Fitting a minibinder to an Rrf2 family regulator

How can a small protein cover a mostly oily surface while accommodating the charged and polar groups scattered across it? That is the problem posed by this site on an Rrf2 family transcriptional regulator from Spirochaetota. The binder has 63 residues, arranged as two helices joined by a loop. All structures and outcomes here are computed predictions, and real binding may differ.

Target sequence, possibly one domain of the protein: MRLTTKGRYGVRAVVNLAAAVGNEPISISYIAKKEQLSPEFLEQIFFRLKKAGLIRSVRGPKGGFVLNYKPSEISVKTILDAVGEPLFPAPCADHGTKACPQQEGCLISPIWQDFYELMRKYLSAISLKDIVENKRVPAGLPAAR

Starting binder: ASEEEARIRRIIEIMRRQARRFLLELLGGDTDNPWDTEGIAEAFREMYRRFMRELDRRRRARD

A model of the two together, with the target as the first chain:
Amino acid sequence: MRLTTKGRYGVRAVVNLAAAVGNEPISISYIAKKEQLSPEFLEQIFFRLKKAGLIRSVRGPKGGFVLNYKPSEISVKTILDAVGEPLFPAPCADHGTKACPQQEGCLISPIWQDFYELMRKYLSAISLKDIVENKRVPAGLPAAR
Amino acid sequence: ASEEEARIRRIIEIMRRQARRFLLELLGGDTDNPWDTEGIAEAFREMYRRFMRELDRRRRARD
Repeated sequence: MRLTTKGRYGVRAVVNLAAAVGNEPISISYIAKKEQLSPEFLEQIFFRLKKAGLIRSVRGPKGGFVLNYKPSEISVKTILDAVGEPLFPAPCADHGTKACPQQEGCLISPIWQDFYELMRKYLSAISLKDIVENKRVPAGLPAAR
Repeated sequence: ASEEEARIRRIIEIMRRQARRFLLELLGGDTDNPWDTEGIAEAFREMYRRFMRELDRRRRARD
């Protein structure tokens, strides 16, 4: 299971907002230029982040976007949920319902549930502050350049 | 019995490797995972122990 472009760029975009001195508004065009990303794709990401309440728009010539919360209050899990990054979907969830014929007595479903909960808890424990301060993130994170 | 144990062990190891790869891609890193891998490794060991207890319970219930 691999991280999609939505997850990577969602995290990179929010890191740019968190790195802004004094919580200054940051424009999509600035981030797109700095990160060498499509402005149209960033607009989709920011639309989702705003719908989730993680950011708000600021109007005017020095406008852009700001975080609605402190970096310590935003987890990696929250960012991934906001951008719609699927987190380790169960094999049985591909039908849009829990239509697995082996649901009763199945050992795979409980193993997957434990794995999902483990990953959910772990990603929920990593804050945006942890990423910005680079305490647990190696040098060369693509968004950092 | 030992076949079921080996299958569960393989599935959990696959999930552990997937989790490690996902975290590296999300947060960056080299071959030496920069995140607290001992904490997550212990969580996977506990998950394995829980499933071995459940498997034993099912064997006893069938008898």

Each round makes substitutions in the binder and is compared with the running best, initially the starting design.

Problem 1. What does Ala19Phe, in the first helix, do?

Solution. It is expected to enhance affinity. Alanine reaches only the target's Met119, whereas the ring also meets Phe115, Leu118 and Tyr122, probably filling vacant hydrophobic space. The binder shifts, bringing its Met47 against target Phe115. This becomes the running best.

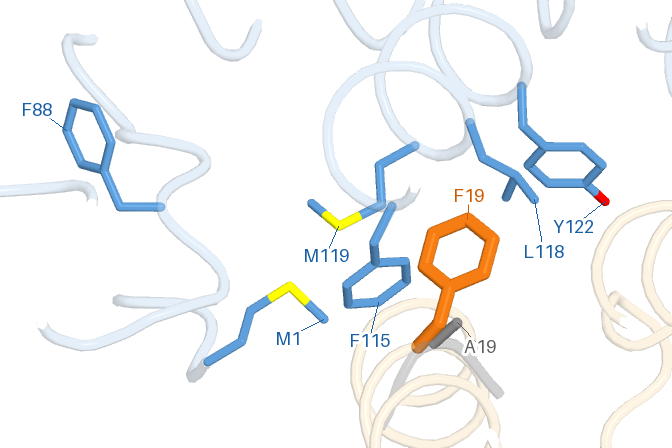
Ala19Phe beside target Phe115, Leu118, Met119 and Tyr122, with the old side chain gray, the new one orange and target residues blue. In every panel, a dashed line is a polar contact in that particular model; the text goes by what most predictions agree on, which may be fewer bonds.

Problem 2. What follows from Phe19Ile and Leu26Met in the first helix, with Arg50Leu in the second?

Solution. The set is expected to reduce affinity greatly and is dropped. It alters the ring at 19, a leucine touching target Leu3, Val11, Val76 and Leu80, and a salt bridge to target Asp114. The model cannot place this variant reliably, so its new contacts are unknown.

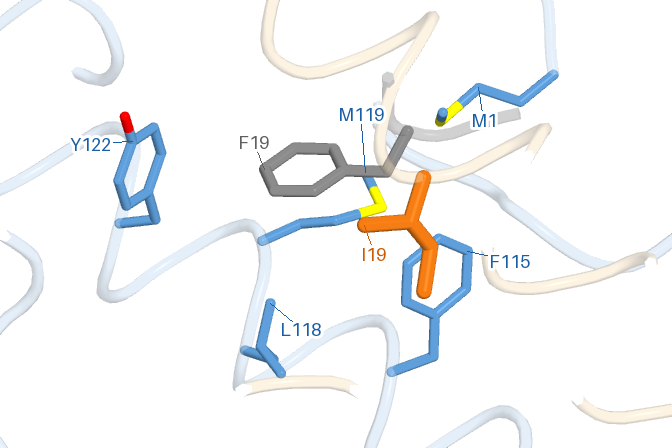
Phe19Ile, overlaid on the running best's pose, near target Phe115, Leu118, Met119 and Tyr122.

Problem 3. How do Ala43Ser and Phe44Leu, both in the second helix, fare?

Solution. They are expected to reduce affinity, so neither stays. Both positions still touch target Leu118, and 44 retains Phe115, but binder Trp35 loses its backbone hydrogen bond to target Tyr122. A polar serine and a smaller leucine may cover this oily patch less well.

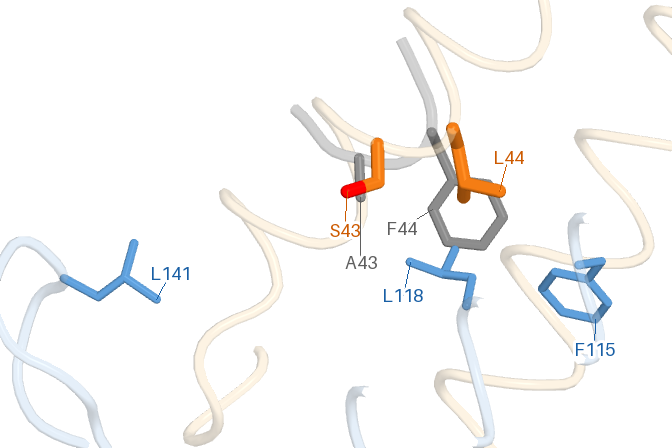
Phe44Leu and Ala43Ser near target Phe115 and Leu118.

Problem 4. What comes of Glu25Ile in the first helix and Glu54Arg in the second?

Solution. Together they are expected to enhance affinity, and both enter the running best. Glu25 only grazes target Leu3 and Arg8, while isoleucine rests against Leu3. Glu54 has no lasting partner, while arginine lies against target Pro110 and forms a salt bridge with Asp114. Either improved match could explain the gain.

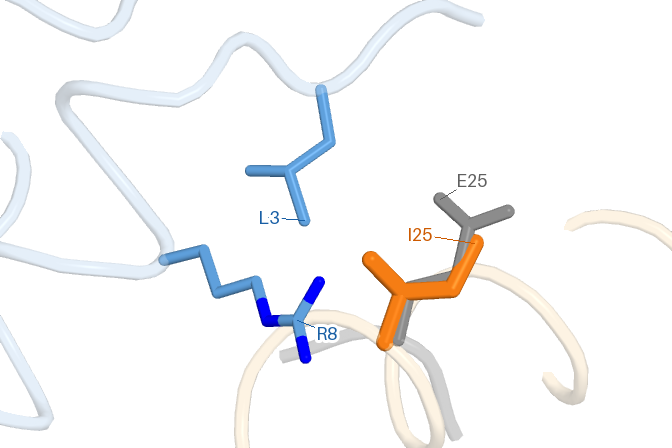
Glu25Ile near target Leu3 and Arg8.

Problem 5. What happens with Phe19Leu, plus Arg54Ser and Leu55Asn in the second helix?

Solution. A large reduction in affinity is expected, and the set is discarded. Leu19 keeps only target Phe115 from the ring's contacts, and Ser54 loses both Pro110 and Asp114. Position 55 skims target Leu107 either way, so the losses at 19 and 54 seem the likelier causes.

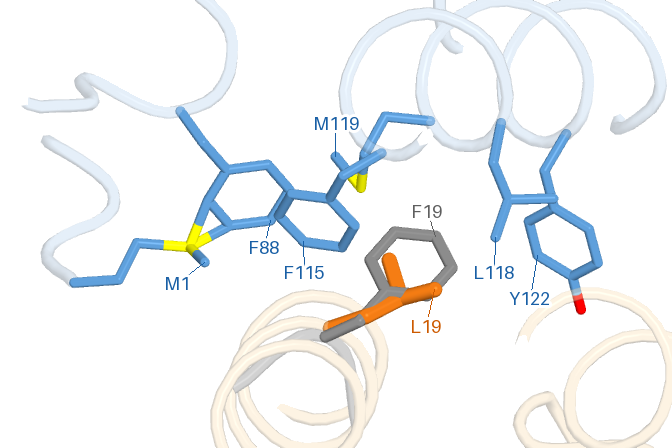
Phe19Leu near target Phe115, Leu118, Met119 and Tyr122.

Problem 6. What is the effect of Asp36Ala, in the loop?

Solution. Affinity is expected to stay about the same, and Asp36 remains. Neither side chain holds a steady target contact. Changes elsewhere may offset each other: binder Ile40 gains a backbone hydrogen bond to target Tyr122, while binder Arg50 loses its salt bridge.

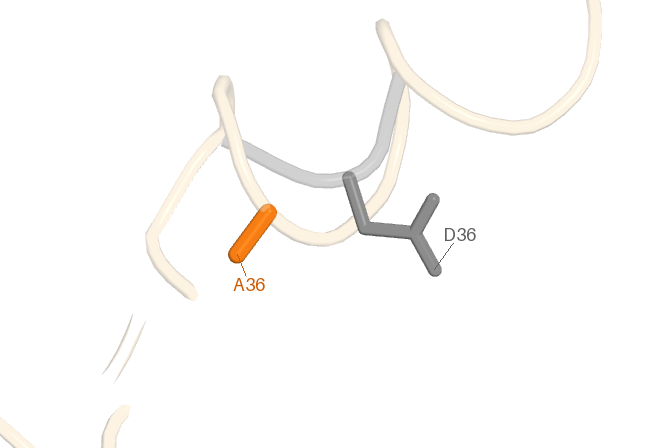
Asp36Ala, with no target residue close enough to draw.

Problem 7. How does the binder respond to Phe22Tyr in the first helix and Phe44Ile in the second?

Solution. The pair is expected to reduce affinity sharply and is set aside. Tyr22 keeps target Met1 but loses Leu3 and Leu123, perhaps because its hydroxyl suits those nonpolar neighbours poorly. Ile44 loses target Phe115 and only brushes Leu118. Binder Arg54 also loses its salt bridge.

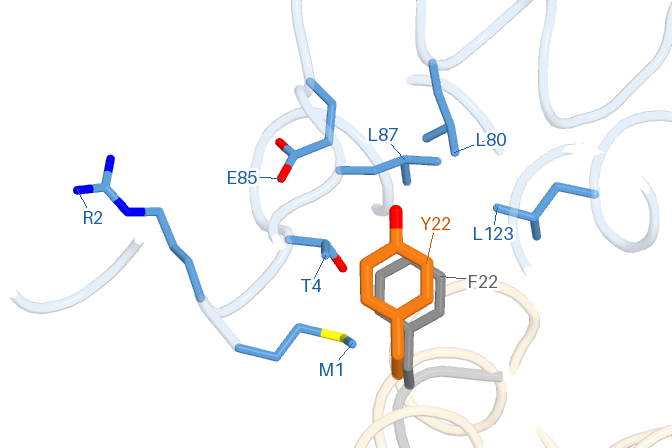
Phe22Tyr near target Met1, Leu80, Leu87 and Leu123.

Problem 8. What results from Ile8Asn in the first helix, with Ala43Met and Arg58Val in the second?

Solution. These are expected to reduce affinity greatly, and none is kept. Met43 adds target Tyr122 to its Leu118 contact, but Asn8 loses a light touch on Ile111. Val58 gives up arginine's hydrogen bond to the target's Gly105 backbone and scarcely reaches Leu107. Those losses plausibly outweigh the added contact.

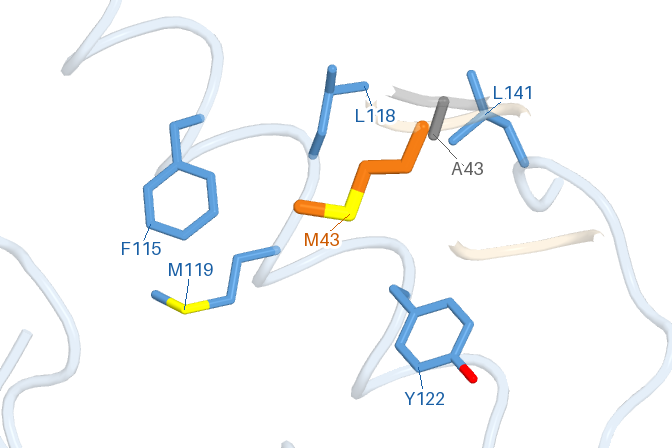
Ala43Met near target Leu118 and Tyr122.

Problem 9. What do Phe19Tyr and Arg50Met do together?

Solution. They are expected to reduce affinity steeply, leaving the running best unchanged. A hydroxyl is added to the ring that sits among target Phe115, Leu118, Met119 and Tyr122, and a charged partner of Asp114 disappears. Either could matter, but the predicted placement is too uncertain to interpret.

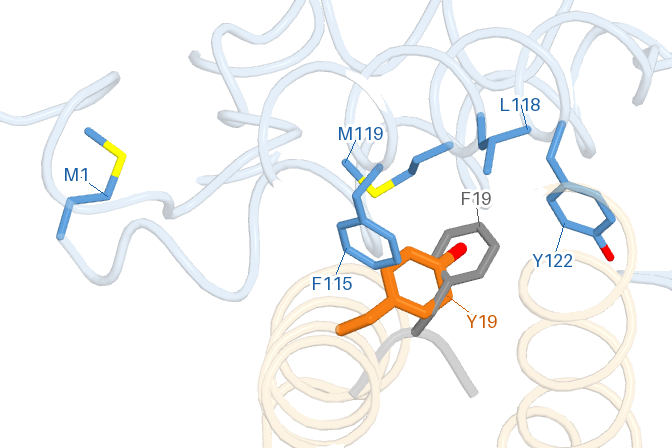
Phe19Tyr near target Phe115, Leu118, Met119 and Tyr122.

Problem 10. What about Ile11Leu in the first helix, with Ile40Leu and Phe51Gln in the second?

Solution. The trio is expected to enhance affinity and joins the running best. Ile11 only grazes target Ile108, whereas leucine settles against Ile108 and Ile111. Position 40 keeps target Tyr122, to which binder Thr37 now hydrogen bonds. Gln51 gives up target Leu107, retains Ile111 and hydrogen bonds to Asp114. An amide may suit this border between oily and charged surface, although the credit cannot be divided.

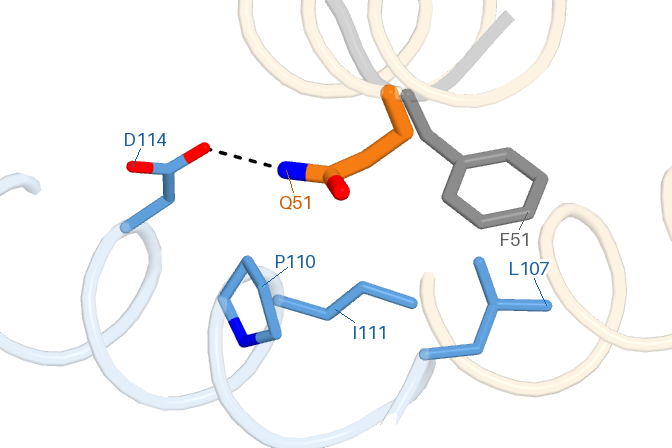
Phe51Gln near target Leu107, Pro110, Ile111 and Asp114.

Problem 11. How do Leu23Glu in the first helix and Asp32Ala in the loop fare?

Solution. They are expected to reduce affinity substantially and are not retained. Glu23 still touches target Tyr122 and adds a hydrogen bond to it, but binder Thr37 loses its own, and binder Phe19 loses target Leu118 and Leu123. Ala32 gives up a faint contact with target Arg136. Partly burying a charge may cost more than the new bond repays.

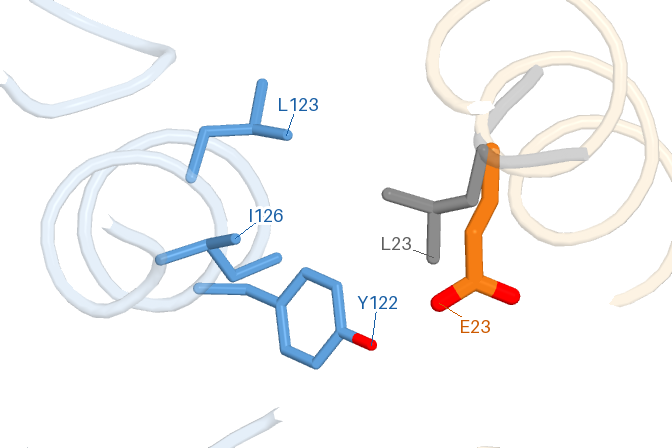
Leu23Glu near target Tyr122, Leu123 and Ile126.

Problem 12. What does Met15Leu, in the first helix, do?

Solution. It is expected to leave affinity much as it is, so Met15 stays. Leucine keeps target Trp112 and Phe115 but loses Ile111, while binder Gln51 gains a hydrogen bond to the target's Pro110 backbone. Either flexible or branched hydrophobic chemistry appears acceptable here.

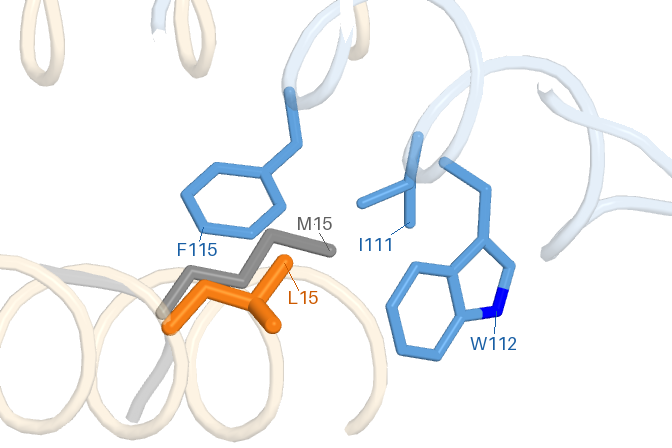
Met15Leu near target Ile111, Trp112 and Phe115.

Problem 13. What follows from Met47Phe, in the second helix?

Solution. Little change in affinity is expected, and methionine is retained. The ring adds target Ile111 and Leu118 to the existing Asp114 and Phe115 contacts. The contacts do not explain why this wider reach brings no gain.

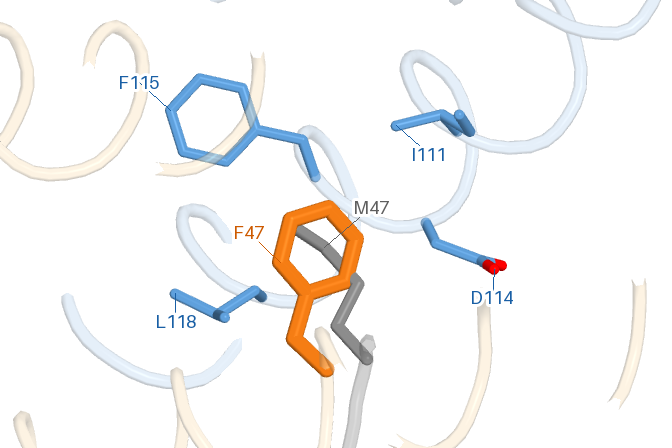
Met47Phe near target Ile111, Asp114, Phe115 and Leu118.

Problem 14. What happens when Glu4Trp, near the binder's N terminus, joins Phe22Tyr and Met47His?

Solution. The combination is expected to reduce affinity greatly and is abandoned. It adds bulk where glutamate skims target Leu107, and polarity at positions facing target Leu3 and Phe115. No dependable binding arrangement emerges. Tyr22 also features in round 7, which makes it suspect without isolating its effect.

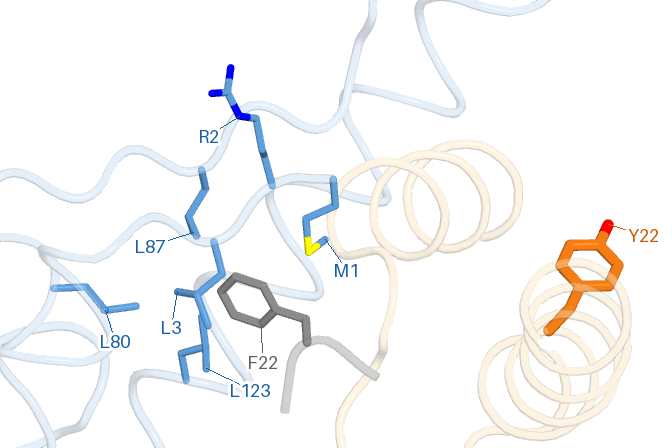
Phe22Tyr, overlaid on the running best's pose, near target Met1, Leu3 and Leu123.

Problem 15. What is the effect of Glu42Arg, in the second helix?

Solution. Affinity is expected to hold roughly steady, and Glu42 stays. Neither residue engages the target consistently, so the reversed charge probably has nothing to act on, unlike that at position 54.

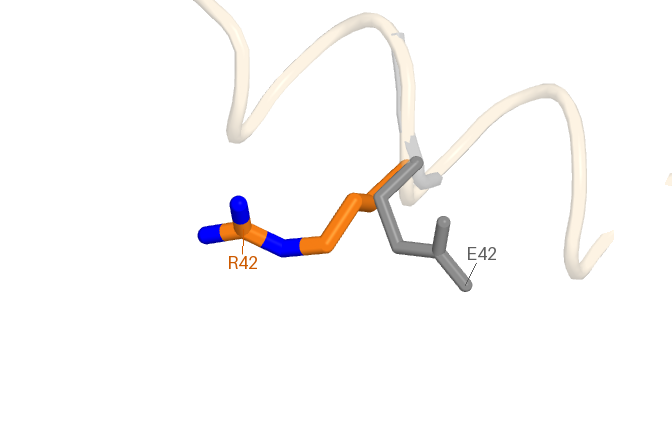
Glu42Arg, with no target residue near enough to show.

Problem 16. How does Glu4Leu fare?

Solution. No appreciable change in affinity is expected, and it is not adopted. Leucine makes fuller contact with target Leu107 than glutamate does, but this spot may be too peripheral to matter.

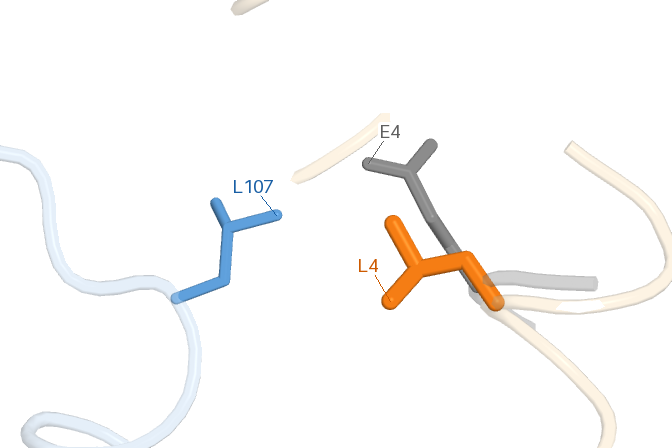
Glu4Leu beside target Leu107.

The best design overall comes from round 10 and carries Ile11Leu, Ala19Phe, Glu25Ile, Ile40Leu, Phe51Gln and Glu54Arg. Its interface is modelled with confidence, and its predicted affinity is far higher than that of the start.

Final binder: ASEEEARIRRLIEIMRRQFRRFLLILLGGDTDNPWDTEGLAEAFREMYRRQMRRLDRRRRARD

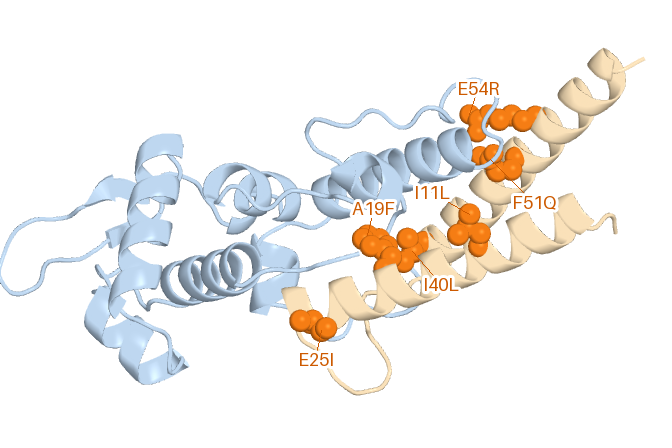
The final complex, with the target pale blue, the binder pale orange and side chains that differ from the start as orange spheres.

What does this target want? The predictions favor a hydrophobic core built around binder Phe19, the only substitution shown to help on its own, lying against target Phe115, Leu118, Met119 and Tyr122. Around it they favor phenylalanine at binder positions 22 and 44, and nonpolar side chains at 11, 15, 23, 25, 26, 40 and 47, covering the target from Leu3 to the stretch between Ile108 and Leu123.

At the margins, the favored design offers binder Arg50, Gln51 and Arg54 to target Asp114, places Arg58 by target Leu107, and hydrogen bonds to target Tyr122 through Thr37 and the Trp35 backbone. The predictions argue against shrinking the phenylalanines, adding hydroxyls or charges to the core, or removing those arginines, though these warnings all come from combined substitutions. The single changes tried at binder positions 4, 15, 36, 42 and 47 make little predicted difference.